The target is the regulatory protein MarR from Lentilactobacillus kefiri. The site is a mostly helical surface where hydrophobic side chains lie among polar and charged ones.

Target sequence: MKRKTVIEIIKDELDLFNTYNNDQEILGFIKESDQLDSRLTSGLTTSDLKVLSTADQLGETKISDIVDQVPLTQGAVSKIISKLVRRGIVAKFHQLGNHKDSFVKLTESGTGINNIYRHYHKQEEAEFKKISESFSKDDLEKITKFLKQVNEIRKKKSKKQ

Starting minibinder, 87 residues: MSEEEREIEEEREELEELKRKFRRLKRRYRREGASPDLAEQFLAVAVQLLASVIYFRRMGEEEKAREAKRVLREARRFYRRVKRELR

The predicted pose of the binder on its target:
């Protein structure tokens, strides 16, 4: 049996991390709300949930502010916001005296949907924190540096397109 | 107290706030009857209670998950009742 190099092992683990994504599990939890009202979450994607979560974090905010915080185009964010409005998850409004800028906020139902998403990611972060406790700060800093450099390679390639 | 224990306690407090809000909505329903806004608020409380059920279930907090689910079932019944009355 041929032994793998450290780099080959790291690449294998990165591939597994991408393969074992949580999209279907998160969406499964979100879809449980359909039993309450069938129109709420049908057809939502994890990109929709990221936009919702970003809107929650920013509070009452402009669509342009959300675009600045997510890896999506303005058109994609606008489409997602329109979908969430139709579902009663997000509301659009105008501030007094500002009829040109559309602001968005979560509805109370949207807060409930976002809580499912938020709780899931908080639990995952807590699990990662437990794992990190067996590593030194130096080790974690080196891991962070390596991952940032790997991400910069990927980011540079995506800009060529 | 660990970070996990703190988060669980925060979610227990959120559940109590949802239960208080649900009681206020029930009083409003008795006073005013059905309205589209009341239906929307019963639905919103139910969705938030579902989030609590899912959370406690995943954390192994079985008693709290059952507690949240009992309130959720009642909130769903009120939502459905209000929706019927609006038809």
């Amino acid at each position: 049996m041929k032994r793998k190099t450290v780099i080959e092992i790291i690449k294998d683990e990165l591939d597994l991390f991408n393969t074992y994504n949580n999209d279907q599990e998160i969406l499964g939890f979100i879809k449980e709300s359909d039993q309450l009202d069938s129109r709420l979450t049908s057809g939502l994607t994890t990109s929709d949930l990221k936009v919702l979560s970003t809107a929650d974090q920013l509070g009452e905010t402009k669509i342009s502010d959300i675009v600045d915080q997510v890896p999506l185009t303005q058109g994609a964010v606008s489409k997602i916001i329109s979908k969430l409005v139709r579902r009663g998850i997000v509301a659009k409004f105008h501030q007094l005296g500002n009829h040109k800028d559309s602001f968005v906020k979560l509805t109370e139902s949207g807060t409930g949907i976002n809580n499912i998403y938020r709780h899931y990611h908080k639990q995952e972060e807590a699990e990662f924190k437990k794992i990190s406790e067996s590593f030194s700060k130096d080790d974690l800093e080196k891991i962070t540096k390596f991952l940032k450099q790997v991400n910069e390679i990927r980011k540079k390639k995506s800009k060529k397109q | 107290m660990s970070e996990e224990e703190r988060e669980i306690e925060e979610e227990r407090e959120e559940l109590e706030e949802l239960k208080r809000k649900f009681r206020r909505l029930k009083r409003r329903y008795r006073r005013e009857g059905a309205s589209p806004d009341l239906a929307e608020q019963f639905l919103a409380v139910a969705v938030q209670l579902l989030a609590s059920v899912i959370y406690f279930r995943r954390m192994g907090e079985e008693e709290k998950a059952r507690e949240a689910k009992r309130v959720l079932r009642e909130a769903r019944r009120f939502y459905r009742r209000v929706k019927r009355e609006l038809r």

The binder's second helix runs along the site, from target L36 and E108, past G112 and I116, to H119 and Y120. Its first and third helices add flanking contacts. All structures and binding outcomes here are computed predictions, not measurements, and would need testing by experiment. Each mutant is compared with the template, the best design so far, and mutations always refer to the binder.

R58->L with E61->L is expected to enhance affinity and becomes the template. Position 58 gives up a hydrogen bond to target Q123 and contact with F29, and now lies against target H119, Y120 and Q123. A nonpolar side chain plausibly suits these rings. Loop position 61 makes no lasting contact, though its contribution cannot be separated.

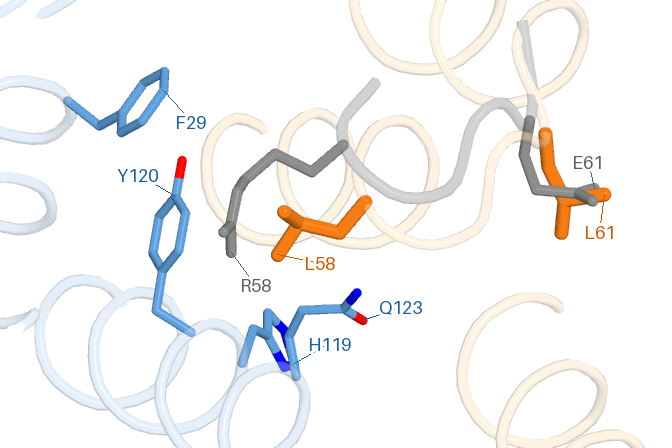
R58->L and E61->L near target F29, H119, Y120 and Q123, with old side chains gray, new ones orange and target residues blue. Only one of the repeated predictions is pictured each time, with dashes for its possible hydrogen bonds; the text goes by what most predictions agree on, which may be fewer bonds.

K21->Y with K83->I ranks far worse, and no reliable binding pose emerges. K21 forms a salt bridge with target E108, while K83 only brushes target D37. Removing positive charges near these acids may be the cause.

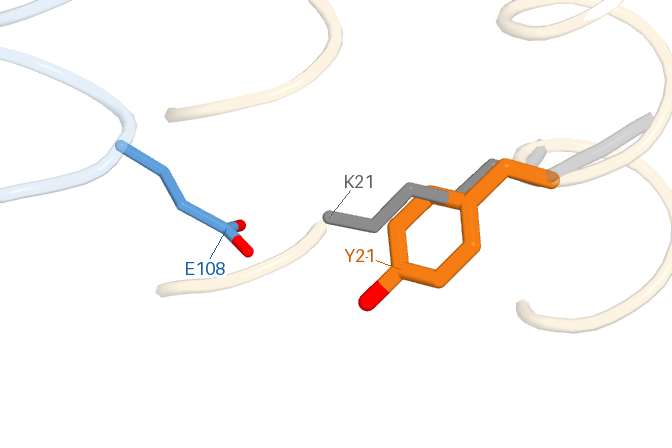
K21->Y near target E108, with the mutant overlaid on the template's pose.

E40->G, L43->F and R76->L together bring a large predicted loss. Binder position 40 loses its salt bridge to target R39, position 43 shifts from target D37 toward L36, and position 76 loses hydrogen bonds to the backbone of target D34 and Q35. Glycine may also destabilize the second helix.

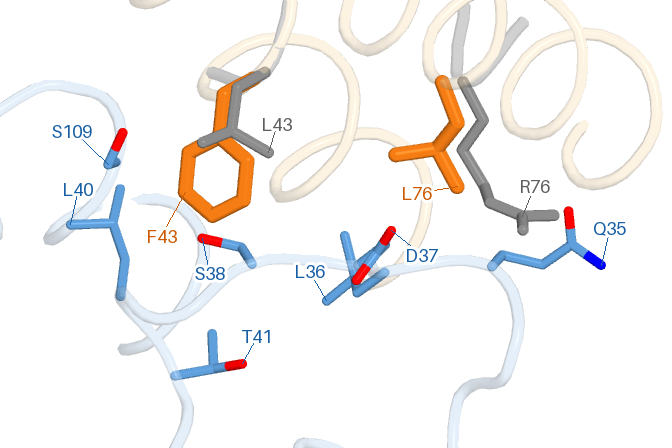
L43->F and R76->L near target Q35, L36, D37 and L40.

E14->L is predicted to be neutral and is not kept. Neither side chain at this first-helix position holds a contact with the target.

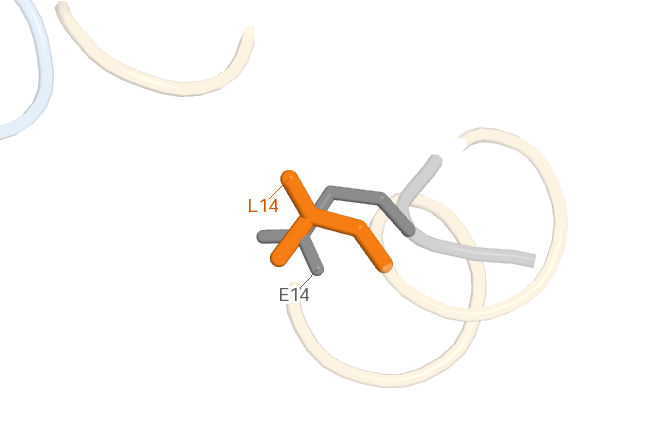
E14->L, with no target residue close enough to draw.

A44->Q is expected to reduce affinity sharply. Both residues sit against target E108, so the contacts do not explain the loss. The second helix may approach too closely here to accommodate a long side chain.

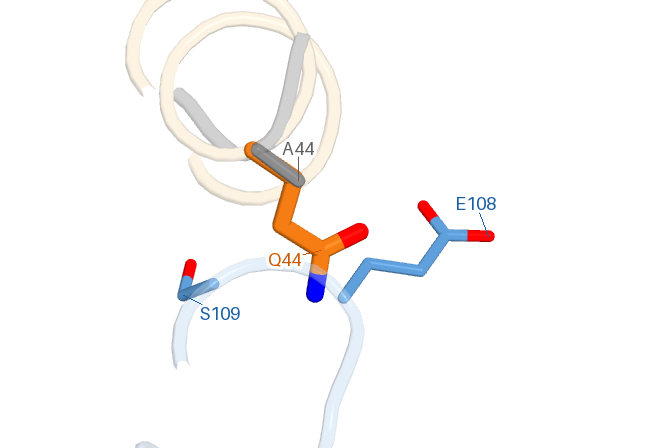
A44->Q beside target E108 and S109.

E7->R, Q48->S and Y55->E make the modelled interaction much weaker, leaving no trustworthy pose. Arginine puts a positive charge where E7 pairs with target K122, and glutamate removes the ring resting on target H119. Q48 has only glancing contact to lose. The blame cannot be apportioned.

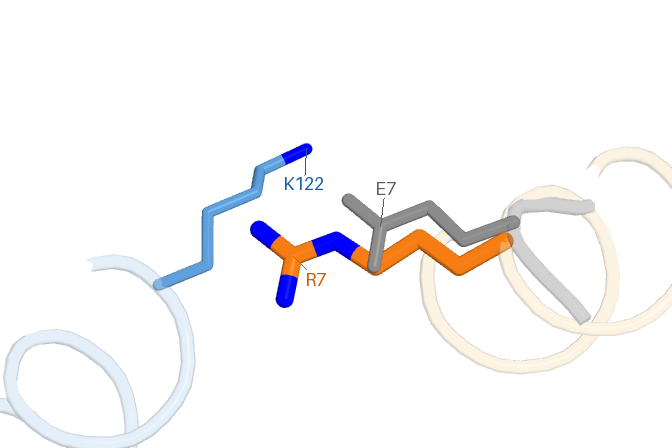
E7->R near target K122, with the mutant overlaid on the template's pose.

Q48->N ranks better and joins the template. Where glutamine only grazes target E108 and G112, asparagine hydrogen-bonds to the E108 backbone. The shorter side chain appears to put its amide at a suitable distance. Binder L50 and I54 also gain contacts with target Q35 and F29, respectively.

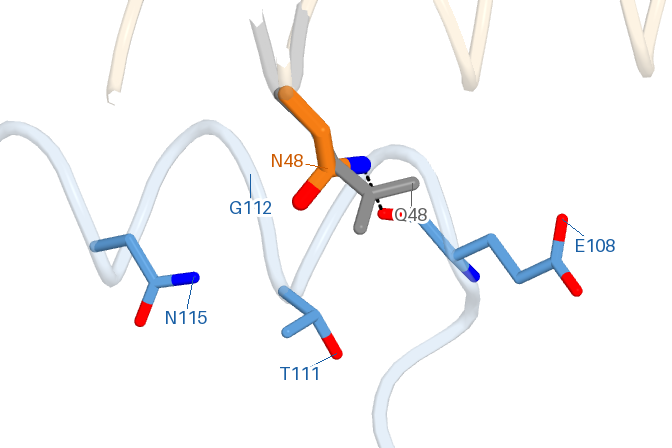
Q48->N near target E108, T111, G112 and N115.

E7->Q with L58->Y is predicted to be strongly deleterious. Neutral glutamine cannot keep the salt bridge to target K122. Tyrosine retains target Q123 but loses H119 and Y120, perhaps because its rigid ring fits poorly beside theirs.

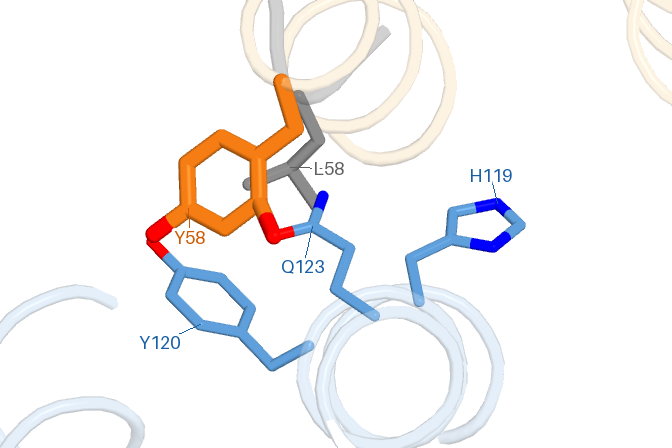
L58->Y near target H119, Y120 and Q123.

L50->G with R76->N ranks worse. Glycine removes the side chain nestled among target Q35, L36 and I116, probably leaving a gap in the middle of the interface. Asparagine keeps a hydrogen bond to the target Q35 backbone but no longer reaches D34.

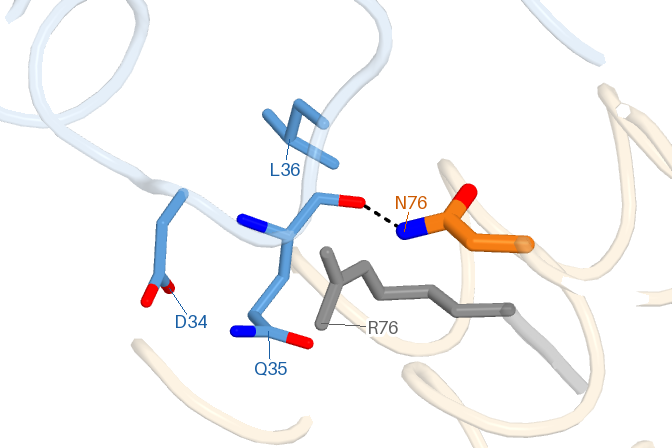
R76->N beside target D34, Q35 and L36.

Y55->F leaves predicted affinity about unchanged, and the template keeps tyrosine. Both rings rest on target H119, suggesting that the hydroxyl contributes little.

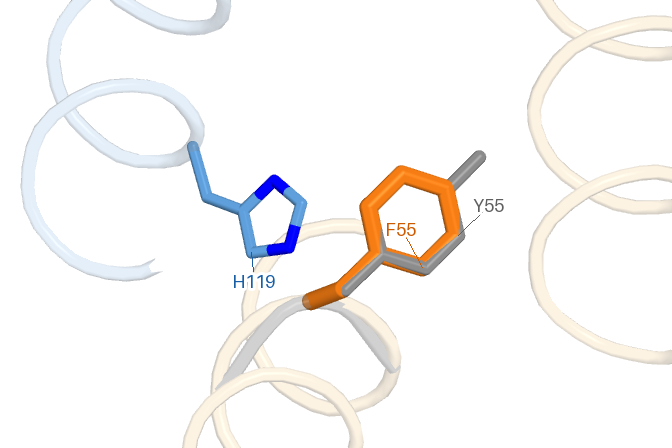
Y55->F against target H119.

L58->E gives a predicted loss. Leucine's packing against target H119, Y120 and Q123 dwindles to marginal contact with H119 and Q123. A carboxylate is costly to take out of water, which probably makes it a poor match for this aromatic patch.

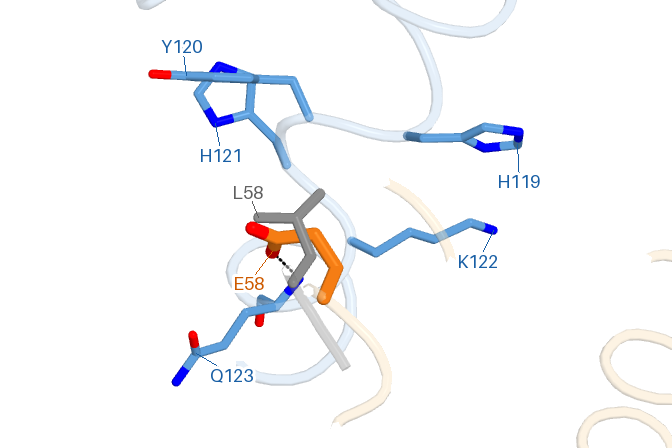
L58->E near target H119, Y120 and Q123.

A44->N with V47->L ranks much worse. Asparagine adds hydrogen bonds to target E108 and S109, but position 47 leaves target G112 and I113, and binder N48 trades its bond to the E108 backbone for one to target N115. The larger side chains may disturb the helix's seating more than the new bonds can repay.

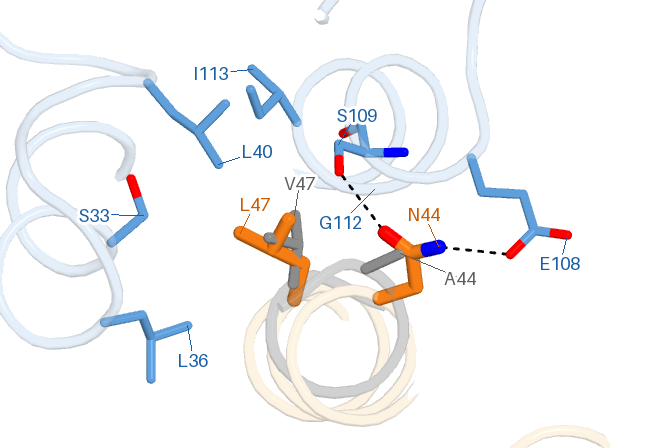
V47->L and A44->N near target L36, E108, S109, G112 and I113.

E14->L, Q41->A and L58->M are together predicted to be beneficial, and all three pass into the template. Methionine keeps target H119 and Y120 and reaches F29 in place of Q123, while binder L50 shifts toward target E32 and S33. Positions 14 and 41 have no stable contacts, and E14->L alone is neutral. Flexible methionine fitting among the rings is therefore a likely, though unisolated, explanation.

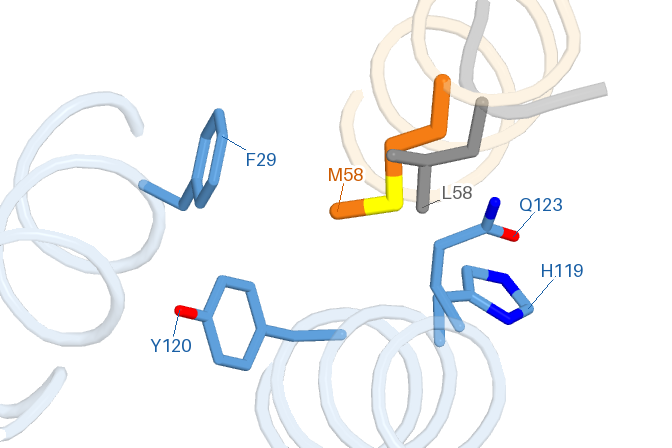
L58->M among target F29, H119, Y120 and Q123.

A44->V, V47->I and M59->N are expected to reduce affinity greatly. Valine still meets target E108, isoleucine adds target L40 and S109 to its neighbours, and position 59 loses a faint contact with target Q123. Binder N48 loses its hydrogen bond to the E108 backbone, again suggesting crowding around positions 44 and 47.

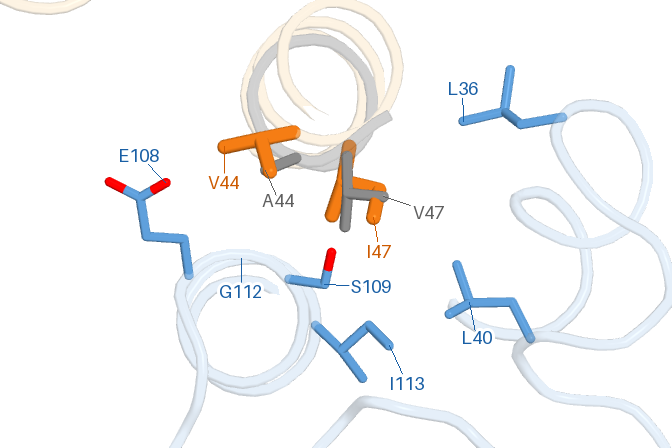
V47->I and A44->V near target L40, E108, S109, G112 and I113.

With E11->Y and Y79->W, the modelled interaction gets far weaker. The new tyrosine makes fuller contact with target H119. Tryptophan stays against target D37 but loses the hydrogen bond that Y79 makes to it. That bond may matter, although binder A46 and L72 also slip off target L36.

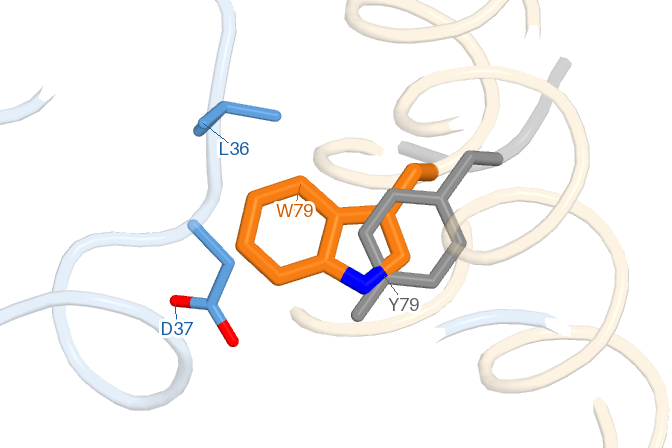
Y79->W beside target L36 and D37.

Y55->Q is predicted to be deleterious. Glutamine remains against target H119 and even hydrogen-bonds to it, but this apparently does not replace the broad face of an aromatic ring.

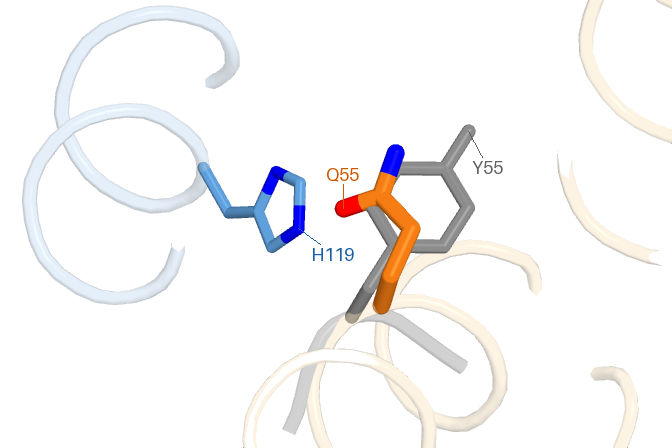
Y55->Q against target H119.

R57->Y ranks worse. Arginine's salt bridge with target E32 disappears, and tyrosine finds no lasting partner. This second-helix position seems to benefit from a long, positively charged side chain.

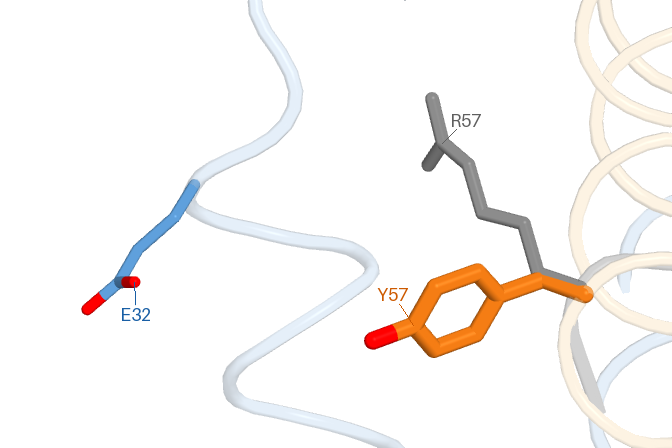
R57->Y near target E32.

Y55->N brings a large predicted loss. Asparagine still touches target H119 but offers little surface, and binder V47 and L50 lose contact with target I113 and E32, respectively. Since phenylalanine is tolerated and both amides fare poorly, the ring appears to be what counts.

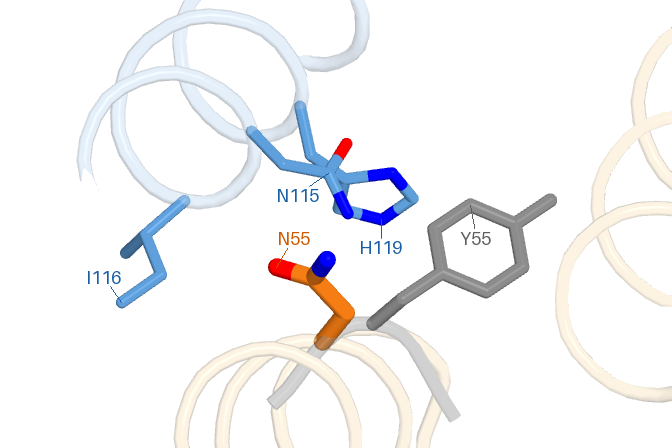
Y55->N near target N115, I116 and H119.

The best design overall carries E14->L, Q41->A, Q48->N, R58->M and E61->L. It ranks far better than the start, and its interface is predicted with confidence.

Final sequence: MSEEEREIEEERELLEELKRKFRRLKRRYRREGASPDLAEAFLAVAVNLLASVIYFRMMGLEEKAREAKRVLREARRFYRRVKRELR

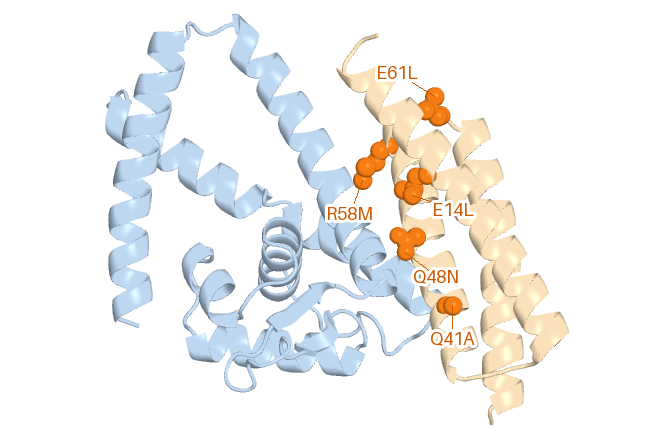
The final complex, with the target pale blue, the binder pale orange and side chains that differ from the start as orange spheres.

The predictions favor a binder whose second helix lies close to the target, with small side chains at one end and larger nonpolar ones at the other. They favor alanine at binder position 44 against target E108, valine at 47 over target G112 and I113, and asparagine at 48 to bond with the E108 backbone. Binder L50 and I54 cover target I116 in the middle. Position 55 does best with tyrosine or phenylalanine against target H119, and position 58 with methionine or leucine beside target H119 and Y120.

Around this core, the modelled interface has complementary charges: binder E7 with target K122, binder K21 with target E108, binder R57 with target E32, and binder K83 with target D37. Binder Y79 also hydrogen-bonds to D37, and binder L72 and R76 lie against target L36. Of these flanking residues, only R57 is tested alone, so the case for the others is less direct.

The predictions argue against enlarging position 44, putting an amide at 55 or an acid at 58, and giving up the salt bridge at 57. From combined mutations, they also caution against extra bulk at 47, glycine at 50 and tyrosine at 58. An added hydrogen bond is not expected to help if it costs close packing or aromatic contact.